# Reading a minibinder's interface with an imm11 family protein

A phenylalanine sits on a loop of the target, followed directly by a cysteine, an asparagine and a proline. This stretch belongs to the modelled binding site on an imm11 family protein from Bacteroidales, and our sequence may be just one domain of that protein. Facing it is a 70-residue minibinder.

Target sequence: MIFGISFSLSGVTAYSDFSKKSNRHKHFDLSQFCNPLLTISDKALSILENILIKNGEILDIKSPKGFYFFHCTNIIDALIEKESDIVWLDKERGWVSCINKFVLDKNKIQEQTIFRLPNVNCRYTFYGEEFKNLVLKHHLQGIHFDRYETIIIK

Starting binder: MTEEELRALVRKYVPPDRPLNVYRLDTPIRLEVPPVLVIPYVFLDDDGEPIAVVLVDPSGRELVFVAEDE

In silico complex, binder last:
């Protein structure tokens, strides 16, 4: 199943939920079904482009319907490992399998809008309040600001 | 990987009557674990909506992502 997450200085999270139990026919402006890539519509791109281009790349996927990918390239080593609940793939190399509880360093992320963590295989892109506010203001469909995991900002 | 091999891989997760138009993206993306560059192959339906993505690393390993049905 496909998940996306965001971060917020207020502790709000977001993810994309395409579970088989959700209602069947949904249009989307945003989807994190491909974890390292955010799928975005023409509408979403026109609204979010300035935030997106500061934090990664927009990839043209040749969609006649006007979809693009965003790939976040802003890697911030924000995880406070000693306080986080990390499942390691290879601890000596620092390779993470998944994270059950995120504790993030506020000083490292307080100026950030979109970022990813190092050494985590394609799972988590964090979206801040500026991103969230634009998504809500413009009613962009397809991404949710709820999550399965706890995010604490210290 | 050939186009036919990629279609066969995606077809395991997508209904057989759903069209699959594949495009190879020119821009590789970097994964972190392991730290490798991968090539994205995007699958669109006839309307241009993204259905699936396959990320292929230099060793030929694949990560398959499928969007839910409409």
């Amino acid at each position: 199943m496909i998940f996306g997450i965001s971060f917020s200085l207020s502790g709000v999270t977001a993810y994309s939920d395409f579970s088989k139990k959700s209602n069947r026919h949904k249009h989307f402006d945003l989807s994190q079904f491909c974890n390292p890539l955010l799928t975005i519509s023409d509408k979403a791109l026109s609204i979010l482009e300035n935030i997106l281009i500061k934090n990664g790349e927009i990839l043209d996927i040749k969609s006649p319907k006007g979809f693009y990918f965003f790939h976040c390239t802003n890697i911030i080593d924000a995880l406070i490992e000693k306080e986080s609940d990390i499942v390691w793939l290879d601890k000596e190399r620092g390779w993470v399998s998944c994270i059950n509880k995120f504790v993030l360093d506020k000083n490292k992320i307080q100026e950030q809008t979109i970022f990813r963590l190092p050494n985590v295989n394609c799972r988590y892109t964090f979206y801040g309040e500026e991103f969230k506010n634009l998504v809500l203001k413009h009613h962009l469909q397809g991404i949710h600001f709820d999550r399965y995991e706890t995010i604490i900002i210290k | 990987m050939t186009e036919e091999e990629l279609r066969a891989l995606v077809r395991k997760y997508v209904p057989p009557d759903r069209p699959l138009n594949v495009y190879r993206l020119d821009t590789p993306i970097r994964l972190e674990v392991p730290p490798v560059l991968v090539i994205p192959y995007v699958f669109l339906d006839d309307d241009g909506e993204p259905i699936a993505v396959v990320l292929v690393d230099p060793s030929g390993r694949e990560l398959v992502f499928v969007a839910e049905d409409e």

Nothing here is measured: the structures are predictions, and every effect on binding is a computed judgment of the modelled interface. Each variant changes the binder and is compared with the running best, initially the starting design. Changes carry forward only when a variant becomes the running best.

## The hydrophobic face and its borders

What happens with Pro50Gln? The calculation predicts a large loss. In its binder loop, Pro50 rests against target Phe33 and Phe67, whereas the variant cannot be placed reliably on the target. A compact, nonpolar ring plausibly suits these aromatics better than a flexible amide, and may also hold the loop in shape.

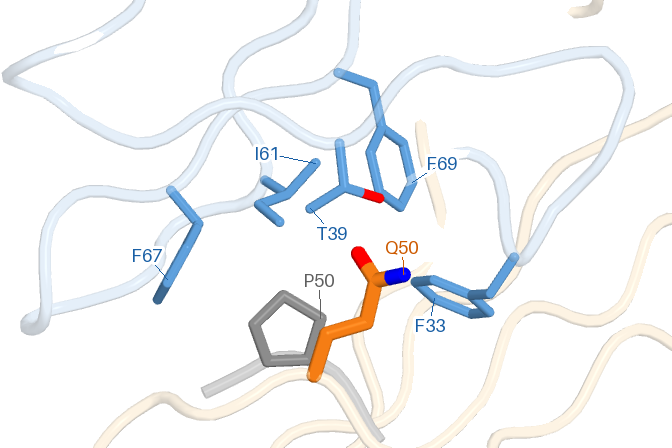
Pro50Gln laid onto the earlier pose near target Phe33 and Phe67, with the old side chain gray, the new one orange and target residues blue. Dashes in these pictures mark polar contacts in a single prediction; only those that persist from model to model count as bonds in the text.

How does Ile29Ala + Ala67Gly fare? It is strongly disfavored by the calculation, and its binding mode is uncertain. Ile29, on the binder's second strand, had touched target Pro36, Leu37 and His71, while Ala67, in a loop, had met target Phe33. Both changes strip away nonpolar surface, so either could be responsible.

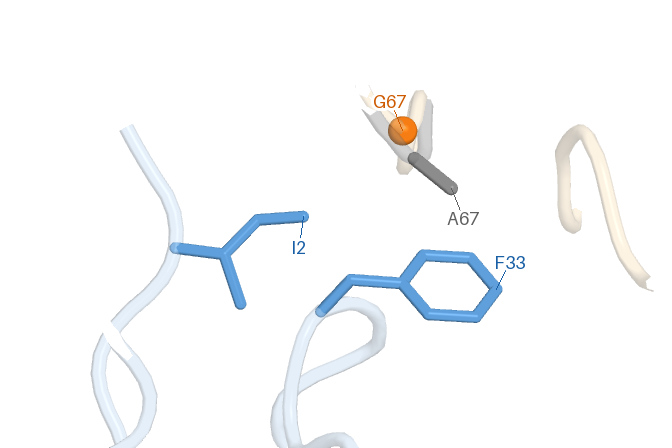
Ala67Gly laid onto the earlier pose, beside target Ile2 and Phe33.

What about Arg30Met + Leu55Phe, on the second and fourth strands? This variant is predicted to bind much worse. Binder position 30 only grazes the target with either side chain, and Phe55 meets target Pro36 as leucine did. However, the binder shifts: its Glu32 gains a salt bridge with target Arg116, but its Val53 leaves target Phe33 and Phe69, and its Pro34 leaves target Trp95. The larger ring may force that movement, though it is not tested alone.

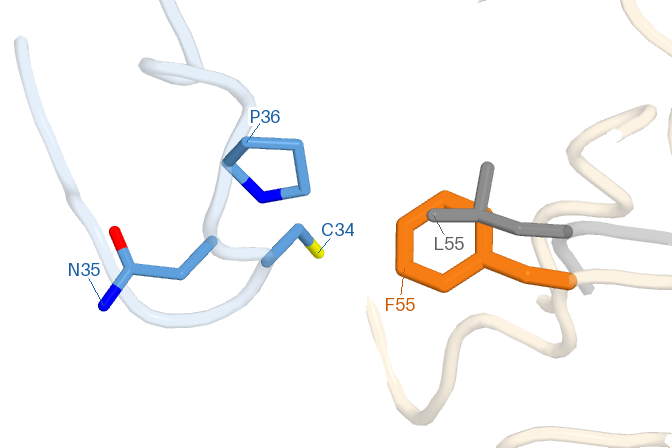
Leu55Phe beside target Cys34, Asn35 and Pro36.

Where does Tyr23Phe + Ile51Leu leave us? With a predicted loss. On the first strand, Phe23 keeps the tyrosine's contact with target Lys62 and adds target Ile61. On the fourth, Leu51 gives up the isoleucine's faint contact with target Phe33. These small differences do not clearly explain the result.

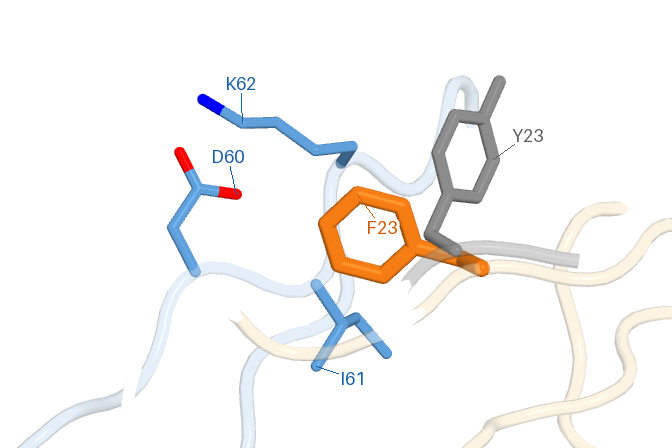
Tyr23Phe with target Asp60, Ile61 and Lys62.

## The binder's loops and fifth strand

What follows from Glu32Pro + Glu70Asp? The pair is predicted to be strongly deleterious, and no dependable pose emerges. The binder's Glu32 had lain against target Asn119, while its terminal Glu70 had no lasting contact. That points suspicion at position 32, where proline removes both a charge and a backbone NH, but the pair cannot settle the matter.

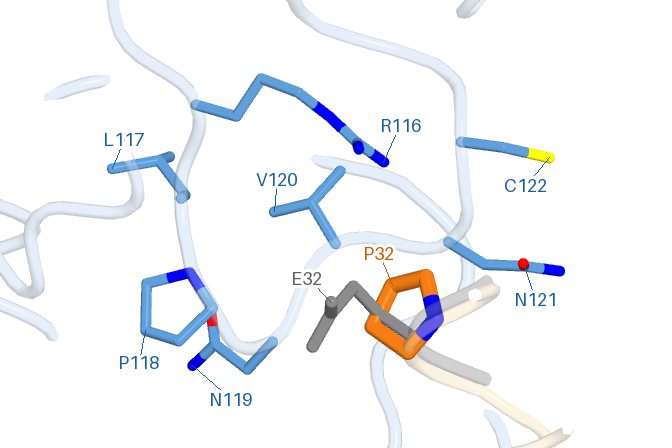
Glu32Pro beside the target loop from Arg116 to Cys122.

What does Phe65Tyr do on the fifth strand? It is predicted to bind worse. The binder's Phe65 covers target Phe33, Cys34, Asn35 and Pro36. With tyrosine the pose moves, those contacts disappear, and binder Val53 loses target Phe33. The added hydroxyl may be awkward in this particular design, although the contacts do not reveal why.

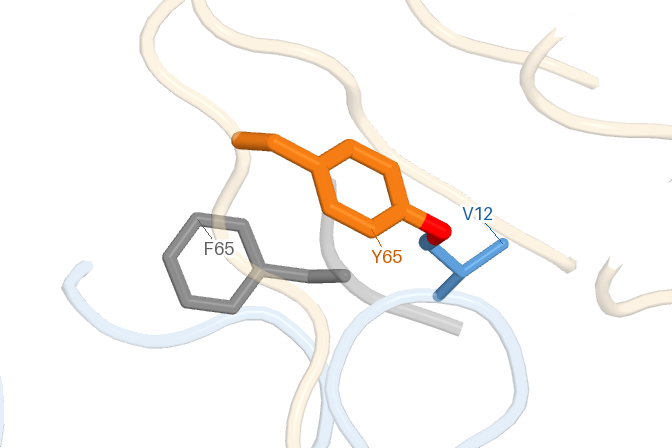
Phe65Tyr, with the old binder laid onto the new pose and target Val12 drawn.

And Leu63Arg, on the same strand? Here we have a predicted gain, and the variant becomes the running best. Leucine had no consistent partner on the target, whereas arginine just reaches target Asn121. A long polar side chain may suit this exposed edge, though so light a touch is only a partial explanation.

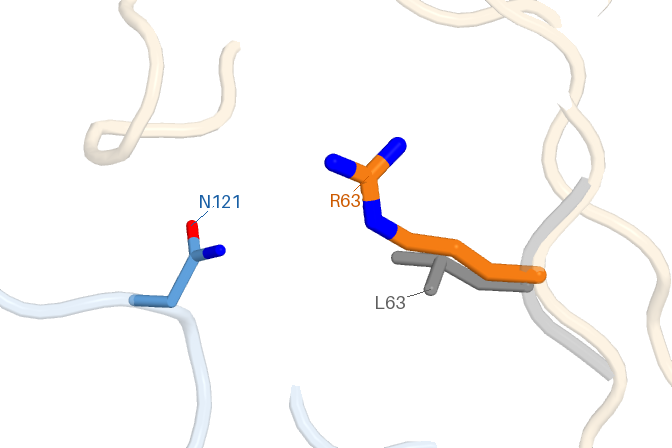
Leu63Arg near target Asn121.

With Arg63 in place, how does Phe65Tyr + Glu68Val behave? It is predicted to be neutral, so neither change is kept. Tyr65 now retains the phenylalanine's contacts with target Phe33, Cys34 and Asn35, and also reaches target Pro36. In the following binder loop, position 68 trades glancing contacts with target Arg24 and Lys26 for equally light ones with target Phe18 and Ser19. Tyrosine can therefore fit in some settings, but we cannot say whether Arg63 or Val68 makes the difference.

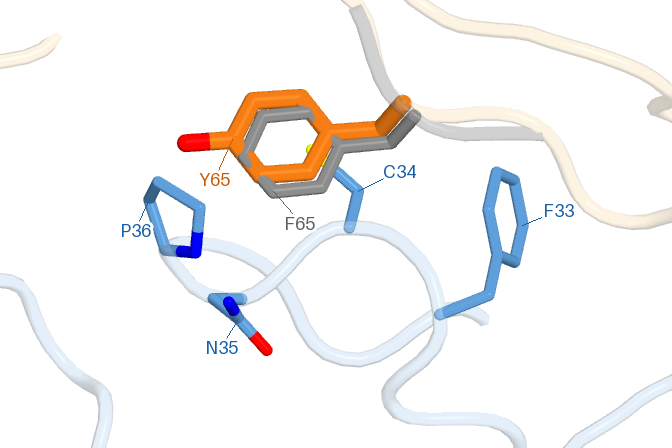
Phe65Tyr with target Phe33, Cys34, Asn35 and Pro36.

What is the effect of Leu25Ala, in the loop after the first strand? Predicted binding is essentially unchanged, and the running best stands. Alanine still touches target Leu59 and Phe69 but lets go of target Ile61. Binder Tyr23 picks up that residue, along with target Ser63 and Pro64, perhaps compensating. Meanwhile, binder Leu44 and Gly48 lose target Ser63, and binder Val33 loses target Val120.

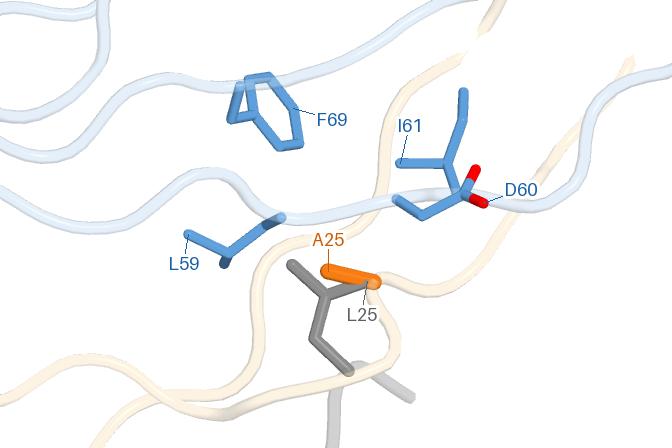
Leu25Ala near target Leu59, Ile61 and Phe69.

What does Glu70Asp do by itself? The calculation sees no real difference, and the change is not kept. The binder's Glu70 only brushes target Lys20 and Asn23, and the shorter aspartate makes no stable contact. Binder Leu31 also slips off target Pro36. This tolerance suggests that proline drove the earlier loss with Glu32Pro + Glu70Asp.

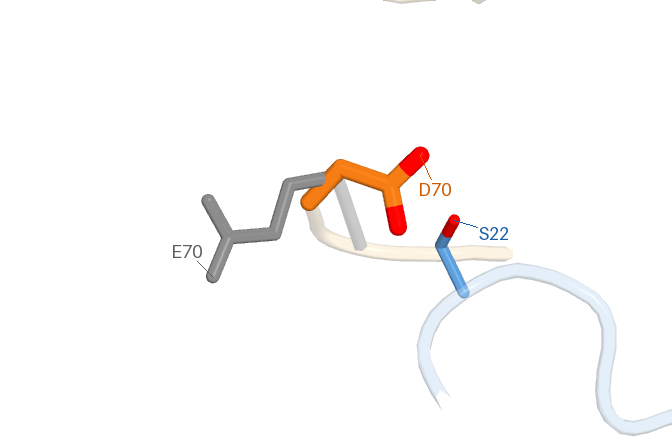
Glu70Asp near target Ser22.

What if we reverse two charges with Glu32Arg + Glu70Arg? A large loss is predicted, and the binder's placement becomes uncertain. In the running best, Glu32 lies against target Asn119 and hydrogen-bonds through its backbone to target Asn121, while Glu70 is peripheral. Arginine at 32 might be repelled by nearby target Arg116, but the two changes cannot be separated.

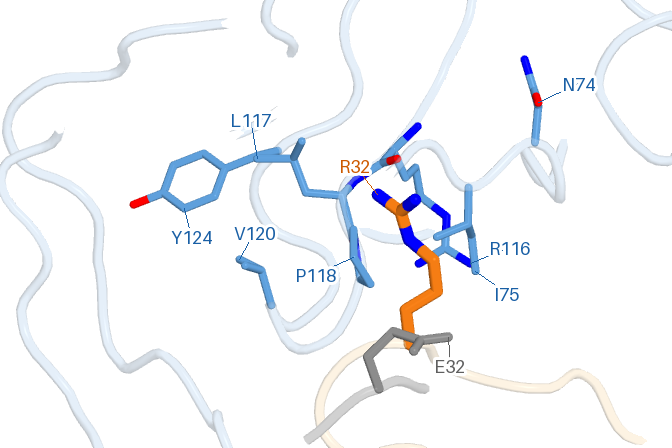
Glu32Arg laid onto the earlier pose, near target Ile75, Arg116 and Val120.

And Glu32Phe alone? It is heavily disfavored by the calculation. The ring settles against target Ile75 and Arg116 in place of target Asn119 and Asn121. Backbone hydrogen bonds from binder Val33 to target Asn121 and from binder Gly48 to target Ser63 disappear, as does binder Pro50's contact with target Phe67. Every replacement tried at 32 removes the carboxylate, so an acid may be what this polar, arginine-bearing target loop prefers.

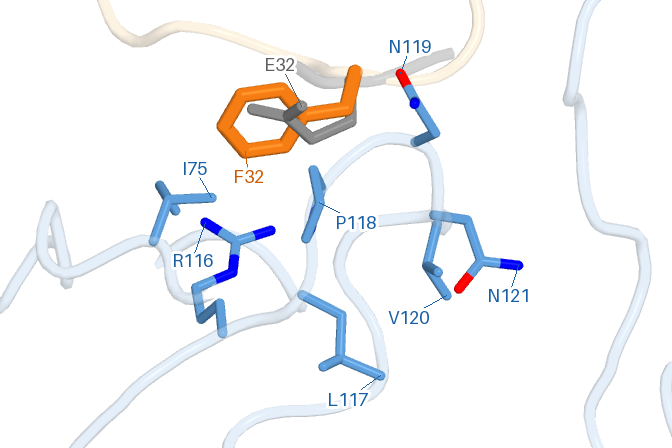
Glu32Phe with target Ile75, Arg116, Asn119 and Asn121.

## Around the target strand from Glu57 to Asp60

How does Leu25Ala + Thr27Arg, both in one binder loop, turn out? The pair is predicted to be beneficial and becomes the running best, with Arg63 retained. Arg27 keeps the threonine's contact with target Leu59 and adds a salt bridge to target Glu57. Ala25 again yields target Ile61 to binder Tyr23. Binder Leu44 and Gly48 again lose target Ser63, and binder Glu32 stops packing against target Asn119.

Since Leu25Ala alone was neutral on the same design, arginine is the likely source of the gain. Its hydrocarbon stem can lie along the leucine while its charged tip meets the glutamate.

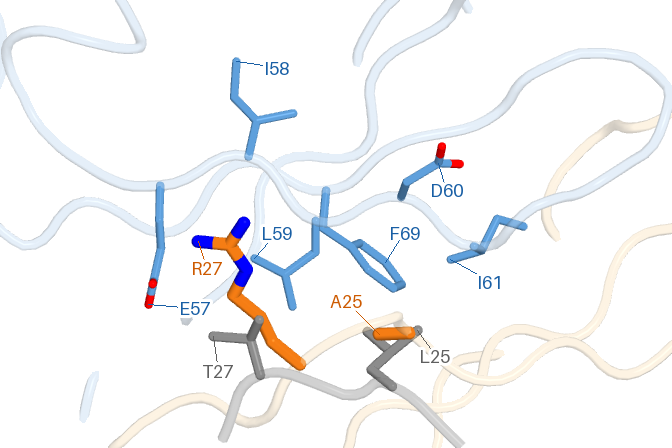
Leu25Ala + Thr27Arg with target Glu57, Leu59, Ile61 and Phe69.

What comes of Asp26Arg + Leu31Pro? It is predicted to bind far worse, with no trustworthy pose. Asp26, in that same binder loop, had touched target Leu59 and Asp60, hydrogen-bonding to the latter's backbone through both its own backbone and its side chain. Binder Leu31 had rested on target Cys122. Arginine cannot accept a hydrogen bond as aspartate does, and proline may distort the second strand, so both are plausible causes.

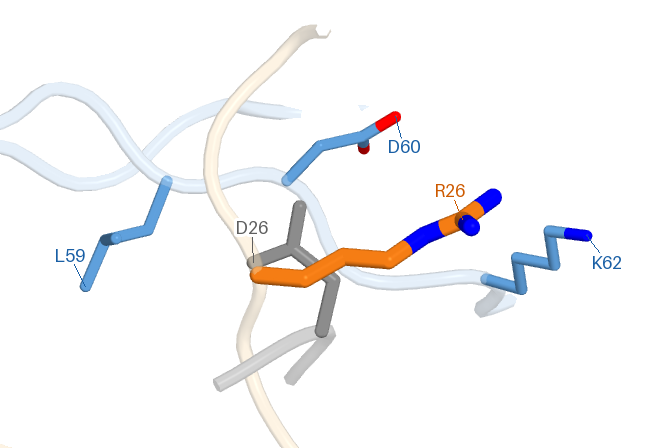
Asp26Arg near target Leu59, Asp60 and Lys62.

What about Asp26Glu + Arg63Pro? The calculation disfavors it strongly. Glu26 preserves the backbone pairing with target Asp60 but loses the side-chain hydrogen bond and the contact with target Leu59. In this running best, Arg63 hydrogen-bonds to target Asn121, while Pro63 has no regular partner. The binder shifts, pulling its Ala25 and Pro40 off target Leu59 and its Pro34 off target Trp95. The longer acid, a proline within a strand, or both may be responsible.

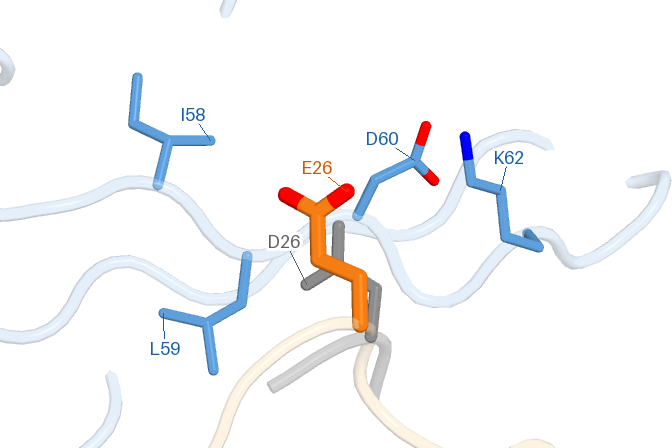
Asp26Glu with target Leu59, Asp60 and Lys62.

## Across the face, from center to rim

What do the hydroxyls of Val53Thr + Ala67Ser bring? A large predicted loss. On the fourth strand, Val53 sits against target Phe33, Cys34 and Phe69, whereas threonine only skims target Cys34 and Asn35. Binder Ser67 keeps target Phe33 but loses target Phe18. As the pose moves, binder Glu32 gives up its salt bridge with target Arg116 and its hydrogen bond to the backbone of target Asn119. Binder Asp26 also comes close to the like charge of target Asp60. Polar groups probably suit this aromatic patch poorly, though neither change is isolated.

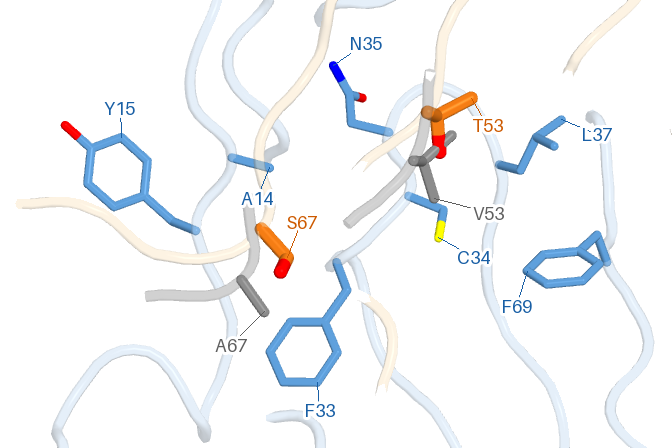
Val53Thr + Ala67Ser with target Phe33, Cys34, Asn35 and Phe69.

How does Arg27Ser + Arg63Leu compare? It is predicted to be deleterious. Binder Ser27 has no salt bridge to target Glu57 and hardly reaches target Leu59. Binder Leu63 loses the hydrogen bond to target Asn121 and merely grazes target Cys122. Binder Asp26 again nears target Asp60's charge, and binder Pro34 leaves target Trp95. The result fits the earlier gains with these arginines without telling us which matters more.

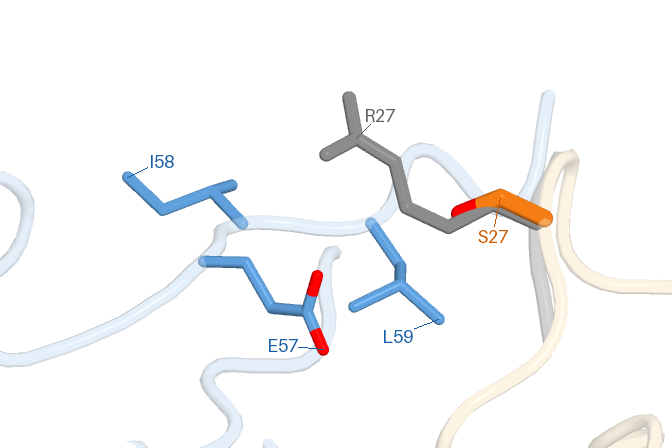
Arg27Ser beside target Glu57, Ile58 and Leu59.

## What the target asks of a binder

The overall best design carries Leu25Ala + Thr27Arg + Leu63Arg. It has a confidently modelled interface and is predicted to bind far better than the starting design.

Final binder: MTEEELRALVRKYVPPDRPLNVYRADRPIRLEVPPVLVIPYVFLDDDGEPIAVVLVDPSGRERVFVAEDE

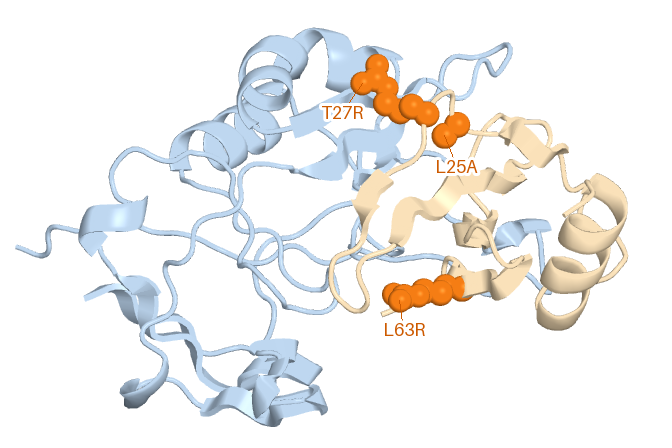
The whole final complex, with the target pale blue, the binder pale orange and the side chains that differ from the start as orange spheres.

The predictions favor a nonpolar center. Binder Pro50, Val53, Phe65 and Ala67 gather around target Phe33, while binder Ile29 and Leu55 cover target Pro36. Binder Val42 meets target Ile61, Phe67 and Phe69, and binder Val33, Pro34 and Pro35 lie against target Trp95, although these positions were never varied.

Around that center, the predictions favor specific polar partners on the binder: Arg27 for target Glu57, Arg63 for target Asn121, Glu32 for target Arg116, and the short Asp26 for the backbone of target Asp60. There appears to be more freedom at binder position 25, which accepts leucine or alanine, and at 70, which accepts either acid.

The changes to avoid most clearly, by these calculations, are glutamine at binder position 50 and phenylalanine at 32. Tyrosine at 65 depends on its setting and brings no predicted gain. Paired changes also caution against shrinking, enlarging or adding hydroxyls to the central side chains, and against placing proline in the binder's strands.